# Side Chains Against a BrnT Family Toxin, One Substitution at a Time

Target, a BrnT family toxin from Spirochaetales: MRLDGIDWDDEKNATNKRLHHVDFEDAQYIFWDGNRLEREDKSEGNTSGEERWQTLGMVGKTLFVVYAERGNAKRIITARIATKKERRSYNGYYQIEGEGWTKAT

Starting design, a 69-residue minibinder: MDPEEFLKLFLEAVKKMSPEEKKENGRPFKHHVELIERILEKGNEKEKKAAMKFALLQFPKFAKEVKSR

In silico complex, binder last:
Amino acid sequence: MRLDGIDWDDEKNATNKRLHHVDFEDAQYIFWDGNRLEREDKSEGNTSGEERWQTLGMVGKTLFVVYAERGNAKRIITARIATKKERRSYNGYYQIEGEGWTKAT
Amino acid sequence: MDPEEFLKLFLEAVKKMSPEEKKENGRPFKHHVELIERILEKGNEKEKKAAMKFALLQFPKFAKEVKSR
């Protein structure tokens, strides 16, 4: 069941489950984490002119999720368990500004 | 189990957590509990089903004990 305002490509979810063992149906709950961190994804992969965002947040474990803004919807592109460094960024609230992270509020 | 019944029992279990258990769950814990409380009070059936799924993912020890009843 997809939360309102959340979408994804089923084939990308299948690939993501094989590669990262994370289901987008679970990862979508990262947006329920009011303490999640976000930063704009300015990687070379953004070829469509879409605004993409990297997100660190907690759904049982700290996850790293990339999503695109599409009108009023968020489209999940990838989801994985956060690295040790990313987990420290999520947990080290006052040290995140130097890494480009901001709180989602 | 009925999502509304599950959420009520889950929130009762959360109220019995020790200060040490609450600290282990950190800052996200408070936000997540407040969200679940709001969904129980004002949420529709879809939102309550989502909150039950969320509780199982985020707080598996407590949620599984409640669901097994």
């Amino acid at each position: 069941m997809r939360l309102d305002g959340i979408d994804w490509d089923d084939e990308k979810n299948a690939t993501n489950k094989r590669l990262h063992h994370v289901d987008f149906e679970d990862a979508q709950y990262i947006f329920w984490d009011g303490n999640r961190l976000e930063r704009e994804d300015k990687s070379e992969g953004n070829t469509s002119g879409e605004e993409r965002w990297q997100t660190l947040g907690m759904v049982g474990k700290t996850l790293f999720v990339v999503y695109a803004e599409r009108g009023n919807a968020k489209r999940i592109i990838t989801a994985r368990i956060a690295t040790k460094k990313e987990r420290r960024s999520y947990n080290g609230y006052y040290q995140i500004e130097g890494e480009g992270w901001t709180k989602a509020t | 189990m009925d999502p509304e019944e599950f959420l009520k029992l889950f929130l009762e279990a959360v109220k019995k957590m020790s200060p040490e258990e609450k600290k282990e769950n950190g800052r996200p814990f408070k936000h997540h509990v407040e969200l679940i409380e709001r969904i129980l009070e004002k949420g529709n059936e879809k939102e309550k089903k989502a909150a039950m799924k969320f509780a199982l993912l985020q707080f598996p020890k407590f949620a599984k004990e409640v669901k097994s009843r």

Everything here is computed: the structures are predicted, and each verdict rests on how a structure prediction model scores the interface rather than on an assay, so whether any of these designs binds is unknown.

## Helix 4 beside the target's first residues

The first candidate carried K46Y/F54L, both on binder helix 4, and is expected to do about as well as the parent sequence, here the starting design, which stayed in place. K46 had formed a salt bridge with target D4 and rested against M1. Y46 touched M1, L3 and D4 and hydrogen-bonded to the backbone of D4. F54 had lain against target Y29 and W32, while L54 kept only Y29. Tyrosine's new contacts may roughly have offset the lost charge pair and the lost contact with W32.

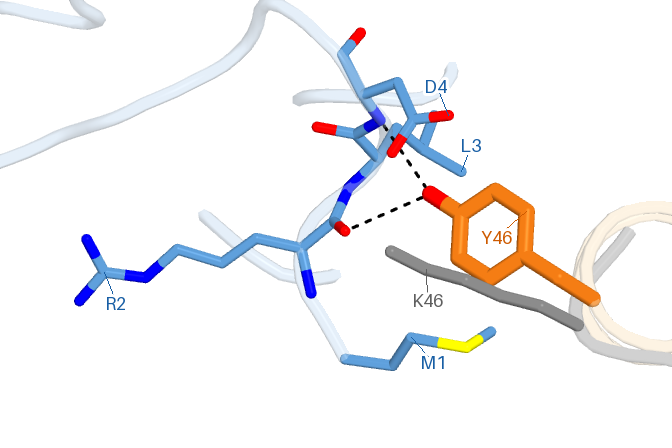
K46Y beside target residues M1, L3 and D4, with the old side chain in gray, the new one in orange and the target in blue. Dashes in these pictures mark polar contacts in a single prediction; the text goes by what most predictions agree on, which may be fewer bonds.

## From the binder's loop to the target's M58–G60 stretch

The next candidate combined R27K/H32N/A51V/Q58L and is expected to hurt binding badly, so the parent sequence was kept. In the parent, the backbone of R27 hydrogen-bonded to target N35, H32 sat lightly near W32, D33 and M58, and A51 rested on W32. Q58 lay against M58 and V59 and hydrogen-bonded to the backbone of G60. The model could not place the new side chains reliably. Leucine's side chain cannot form the hydrogen bond that Q58 made, which may be part of the problem, but four substitutions came together and none can be singled out.

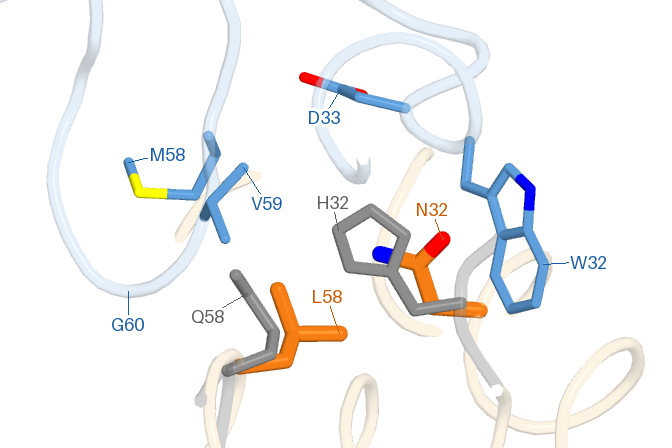
Q58L and H32N, shown with target residues W32, D33, M58, V59 and G60.

## Helix 4 over Y29 and W32

A50K/L57V, both on helix 4, is also expected to hurt binding badly, and the parent sequence stood. A50 had touched target Y29 and W32, with its backbone hydrogen-bonded to Y29. L57 had covered D26, Y29 and V59. No dependable placement came back for the variant. Placing a charged lysine against two aromatic residues may have cost something, as may valine's smaller surface, but the pair cannot be untangled.

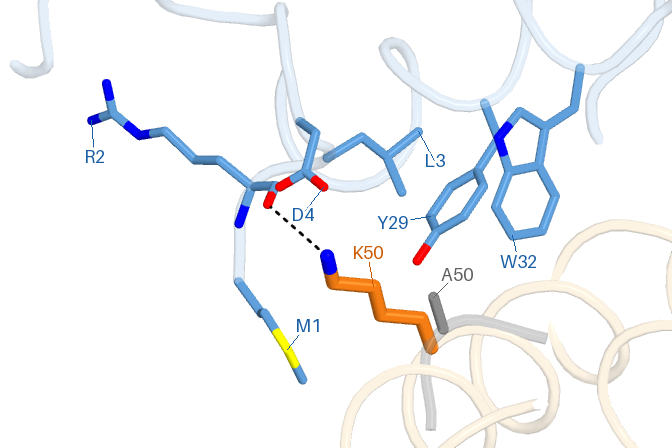
A50K near target residues L3, D4, Y29 and W32.

H31Q/A50P paired a change on helix 3 with one on helix 4. It is expected to help, and both substitutions were carried forward into a new parent sequence. H31 had only grazed target G34 and N35, whereas Q31 settled on G34 and hydrogen-bonded to its backbone. P50 gave up the backbone hydrogen bond to Y29 but kept its contact with Y29 and W32 and added L3. Elsewhere, H32 gained a hydrogen bond to D33 and contact with M58, and Q58 gained one to the backbone of M58. Proline's larger nonpolar surface may suit this patch, though the gain belongs to the pair.

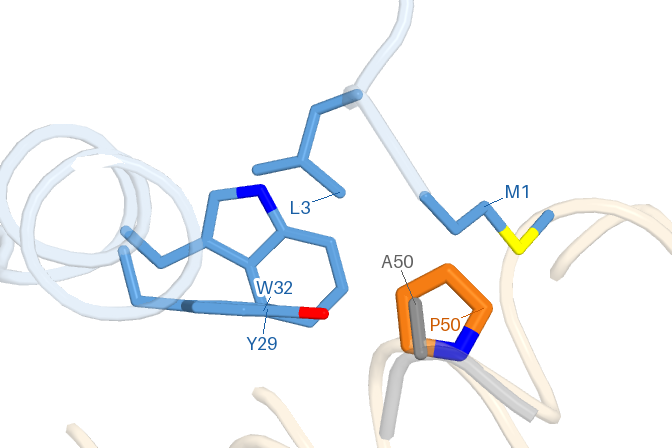
A50P against target residues M1, L3, Y29 and W32.

A51G/L57K, again on helix 4, is expected to hurt binding badly, so neither change was kept. A51 had sat close to target W32 with only light contact, and L57 still covered D26, Y29 and V59. The variant's side chains could not be positioned with any confidence. Although D26 might offer lysine a charge partner, Y29 and V59 seem better matched to a nonpolar side chain. Glycine's share of the loss is unknown.

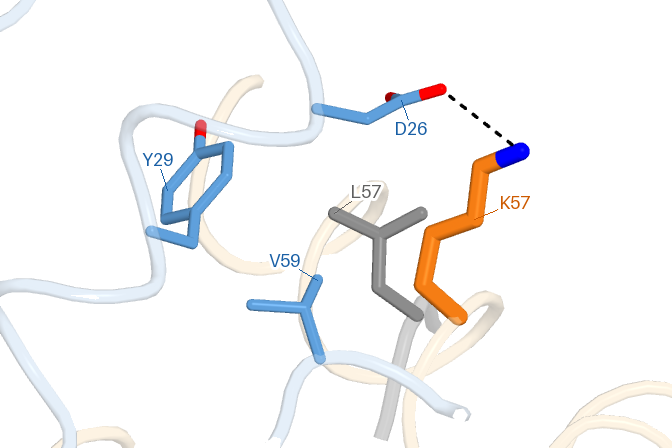
L57K beside target residues D26, Y29 and V59.

## Helices 1 and 2, away from the target

K22Y/E24A changed two residues on binder helix 2. The candidate is expected to help, and both substitutions joined the parent sequence. Neither position held a steady contact with the target before or after the change, so the contacts do not explain the gain. Any benefit would have to be indirect, and the two substitutions were not tested apart.

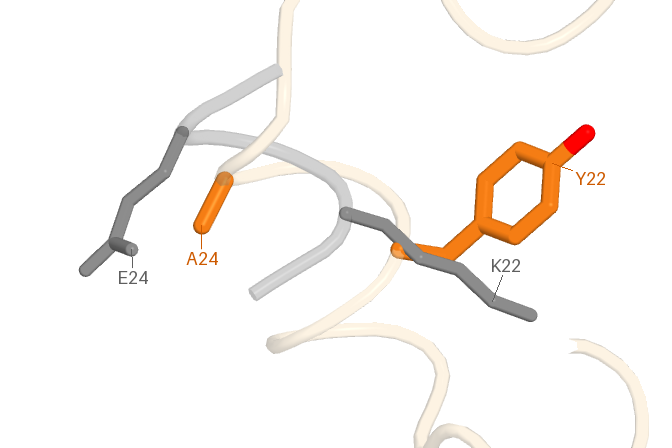
K22Y and E24A on binder helix 2, with no target residue close enough to be drawn.

K16A/K23A replaced two lysines, one on helix 1 and one on helix 2. This too is expected to help, and both alanines were carried forward. Again neither position touched the target steadily in either version. The one recorded change elsewhere was a loss: the side chain of R27 no longer hydrogen-bonded to the backbone of target Y90. The contacts therefore leave the predicted improvement unexplained.

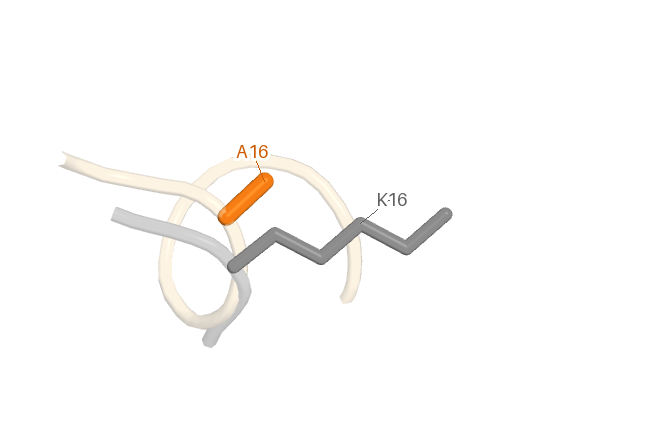
K16A on binder helix 1, with the old binder laid onto the new pose and no target residue near enough to draw.

N25V/L56M, on helices 2 and 4, is expected to hurt, though less severely than the worst candidates so far, and the parent sequence was retained. Neither residue met the target steadily before or after. Q31, however, lost a hydrogen bond to the backbone of target W32. That loss may contribute to the weaker prediction, but nothing shows which substitution brought it about.

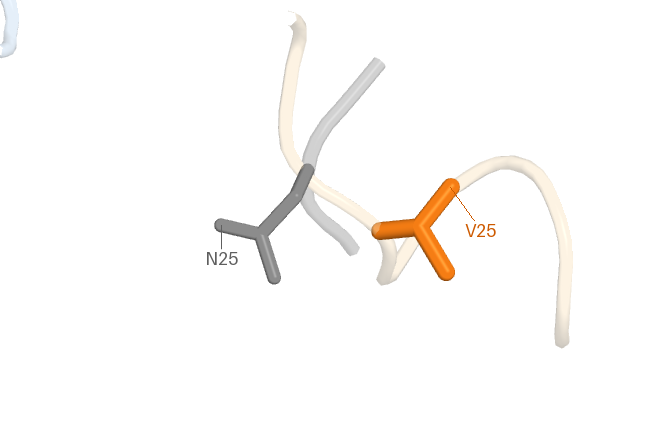
N25V on binder helix 2, with the old binder laid onto the new pose and no target residue in range.

## Positions 31, 50 and 51 around W32

Q31H/P50A put back the starting residues at both positions, now in the improved parent sequence. It is expected to hurt binding badly, and Q31 and P50 were kept. Q31 had hydrogen-bonded to the backbones of target W32 and G34; H31 kept only the bond to G34 while touching D33. A50 regained its backbone hydrogen bond to Y29 but lost M1 and L3. Farther off, P28 lost Y90, and H32 lost both its hydrogen bond to D33 and its contact with M58. Alanine's smaller side chain may simply cover less of the target here, though histidine could share the blame.

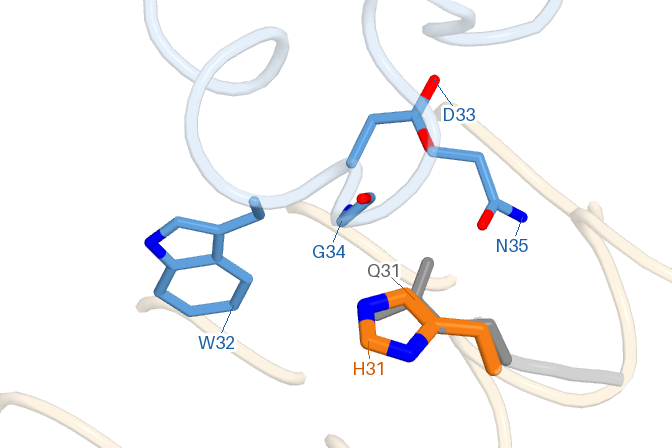
Q31H near target residues W32, D33, G34 and N35.

P50Y/A51Y placed two tyrosines side by side on helix 4. The candidate is expected to hurt binding badly, and the parent sequence was unchanged. P50 had rested on target M1, L3, Y29 and W32, while A51 sat just beside W32. With both replaced, the model gave no trustworthy arrangement. Two large rings may be more than this space can take, but the result does not say whether either one would be tolerated alone.

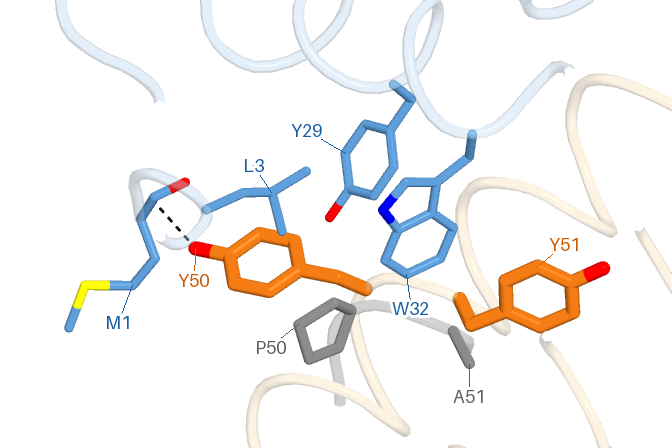
P50Y and A51Y facing target residues M1, L3, Y29 and W32.

P50A/F54M returned alanine to position 50 with a different partner. It is expected to hurt binding badly, so the parent sequence held. M54 still touched target Y29 and W32, as F54 had. A50 again exchanged contact with M1 and L3 for a backbone hydrogen bond to Y29. K46 gained contact with M1, but H32 lost D33 and M58, and Q58 lost its hydrogen bond to the backbone of M58. As with Q31H/P50A, the smaller residue at 50 may leave too little nonpolar contact, although methionine's lack of an aromatic ring could matter too.

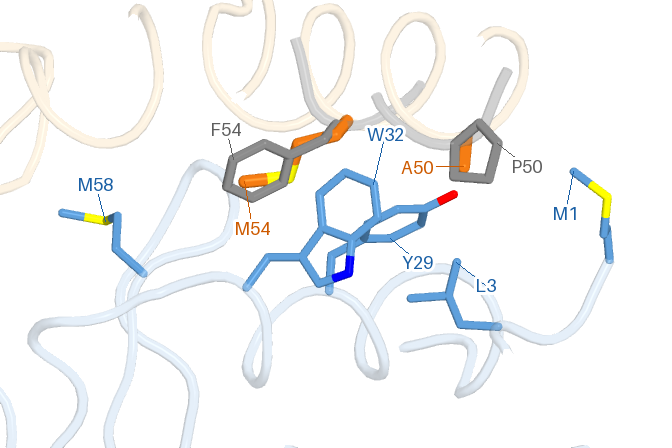
P50A and F54M among target residues L3, Y29, W32 and M58.

F54W/Q58N is likewise expected to hurt binding badly, and neither substitution was adopted. W54 kept contact with target Y29 and W32. N58 kept V59 and its hydrogen bond to the backbone of G60, but lost both its contact with M58 and its hydrogen bond to that residue's backbone. Q31 gave up W32's backbone and its contact with G34 for a hydrogen bond to D33, and P28 lost Y90. Asparagine is shorter than glutamine and may not reach as much of this strand, but tryptophan's effect is not separated from it.

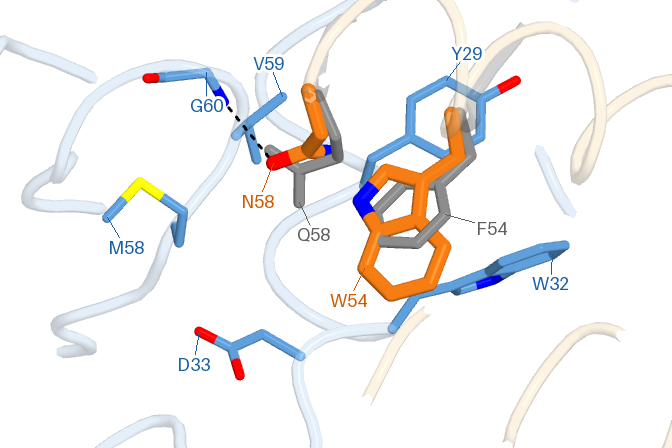
Q58N and F54W with target residues Y29, W32, M58, V59 and G60.

L35P/A51M altered two binder residues near the same target side chain, W32. It is expected to hurt binding badly, and the parent sequence remained. L35, on helix 3, had rested on W32, with A51 close by on helix 4. No credible placement emerged for either replacement. Proline inside a helix often disturbs it, which could upset the surface facing W32, while methionine at 51 adds bulk in a tight place. The two effects cannot be divided.

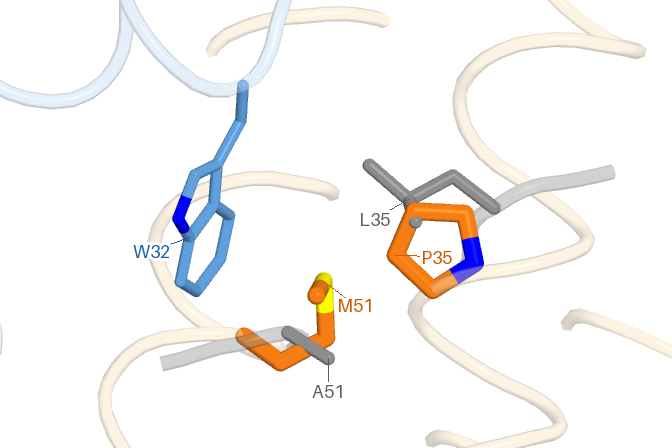
A51M and L35P on either side of target residue W32.

## Helix 4 along D26, M58, V59 and G60

L57H/Q58R is expected to hurt binding badly, and the parent sequence kept both original residues. L57 had covered target D26, Y29 and V59. Q58 had touched M58 and V59 and hydrogen-bonded to the backbones of M58 and G60. The variant's contacts could not be assigned with confidence. Histidine is more polar than leucine and arginine brings a charge, so either could suit this strand less well, but neither was tried alone.

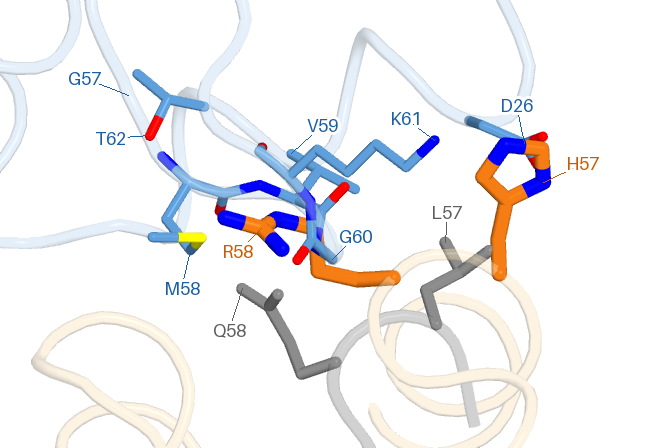
L57H and Q58R near target residues D26, M58, V59 and G60, with the variant laid onto the earlier design's pose.

L35M/L57M swapped two leucines for methionines. This candidate is expected to hurt binding badly, so both leucines stayed. Yet M35 still touched target W32, and M57 still touched D26, Y29 and V59. The listed contacts do not account for so large a loss. Methionine's more flexible side chain may fill the space less firmly, but that is only a guess.

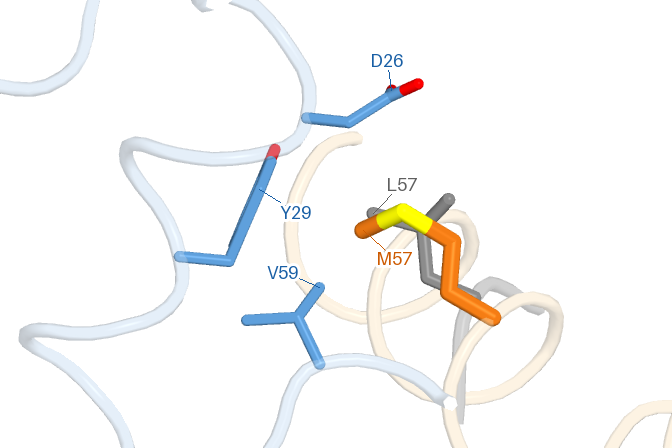
L57M against target residues D26, Y29 and V59.

E47H/K53A/F54Y/L57V changed four positions on helix 4. It is expected to hurt binding badly, and none of the four was carried forward. E47 had only brushed target W32. K53 had formed a salt bridge with D26 and lain along Y29, F54 had covered Y29 and W32, and L57 had covered D26, Y29 and V59. The variant had no reliably modelled contacts. Alanine cannot form the salt bridge, a plausible part of the loss, but the group hides each member's share.

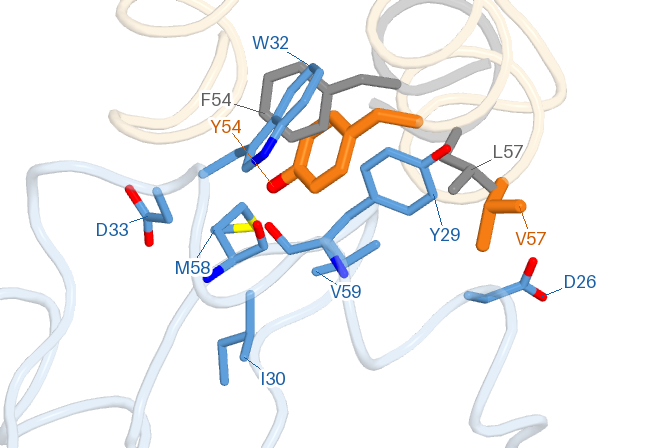
L57V and F54Y near target residues D26, Y29, W32 and V59, with the variant laid onto the earlier design's pose.

## The loop and the start of helix 3

N25V/P28G/K30P/H32Y changed a stretch running from helix 2 into helix 3. It is expected to help, and all four substitutions entered the parent sequence. V25 came lightly near target M58, G28 gave up P28's contact with Y90 for a light approach to N35, and position 30 stayed clear of the target. Y32 kept the hydrogen bond to D33 and the contacts with D33 and M58 that H32 had made. Meanwhile, the side chain of R27 gained hydrogen bonds to the backbones of N35 and Y90. Those bonds may underlie the gain, but no single substitution can claim it.

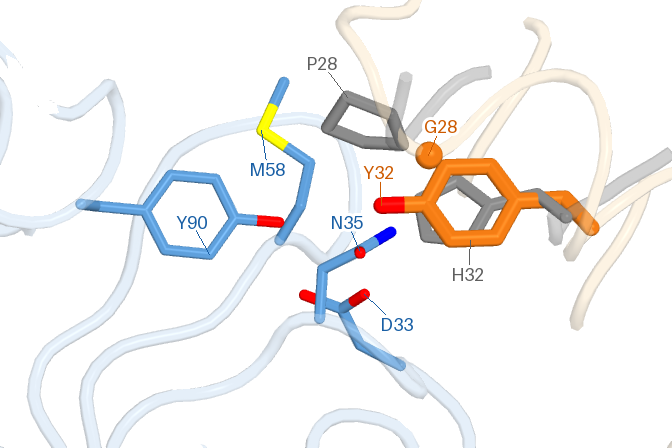
H32Y and P28G beside target residues D33, N35, M58 and Y90.

Q31Y/K53N is expected to hurt binding badly, and the parent sequence was left as it was. Y31 still touched target G34 but lost Q31's hydrogen bonds to the backbones of W32 and G34. N53 kept Y29 but lost the salt bridge to D26, as expected for a side chain without a charge. R27 also lost its hydrogen bonds to N35 and its contact there. New contacts, including a hydrogen bond from Y32 to Y90, did not make up the difference in the prediction.

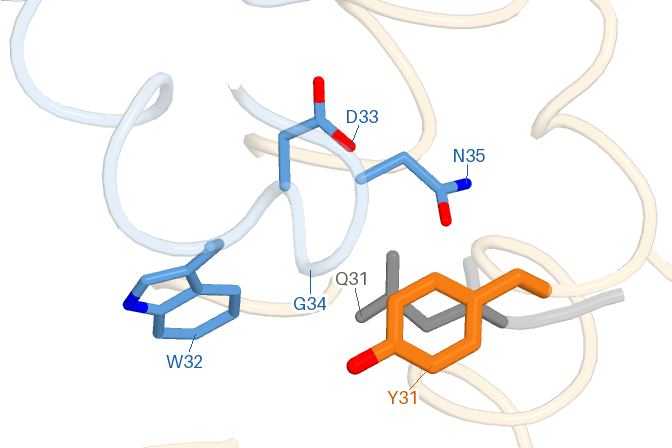
Q31Y near target residues W32, D33, G34 and N35.

## The whole interface

The best design overall is the one that took up N25V/P28G/K30P/H32Y, on top of H31Q/A50P, K22Y/E24A and K16A/K23A. It is predicted to be far better than the starting design.

Final design: MDPEEFLKLFLEAVKAMSPEEYAAVGRGFPQYVELIERILEKGNEKEKKPAMKFALLQFPKFAKEVKSR

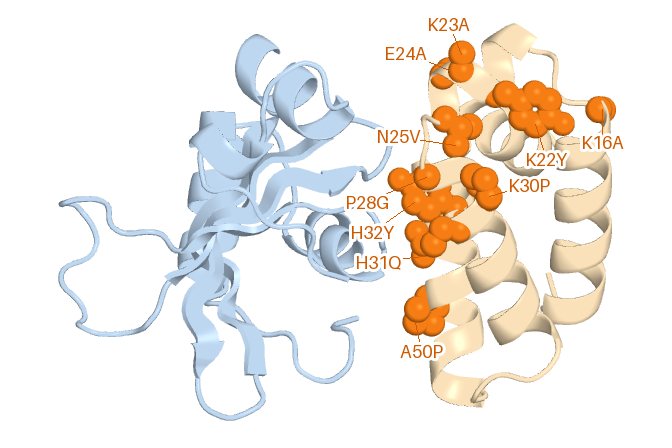
The whole final complex, with the target in pale blue, the binder in pale orange and the side chains that differ from the start as orange spheres.

## What this target wants from a binder

The predictions favor a nonpolar core around target Y29 and W32: L35 and I39 from helix 3, with P50, F54 and L57 from helix 4. At 50, proline was favored, and candidates with alanine, lysine or tyrosine there fared much worse. At 57, leucine outlasted valine, lysine, histidine and methionine. At 54, phenylalanine is the safer choice: leucine came out even alongside K46Y, while methionine, tryptophan and tyrosine appeared only in poor candidates. A51 is best left small but not reduced to glycine.

Around that core, the predictions favor polar and charged side chains with specific partners. K53 pairs with D26, and K46 pairs with D4, though tyrosine at 46 may be tolerable. Q58 serves the backbones of M58 and G60, Q31 those of W32 and G34, and R27 those of N35 and Y90. Y32 suits D33 and M58.

The things to avoid are charge or extra polarity at 57, crowding at 50 and 51, and shortening or replacing Q58. Matching contacts are no guarantee, as L35M/L57M showed. Changes away from the target on helices 1 and 2 can also improve the prediction, for reasons the contacts do not reveal. Most of these lessons come from substitutions made together, so each remains a lead to test alone.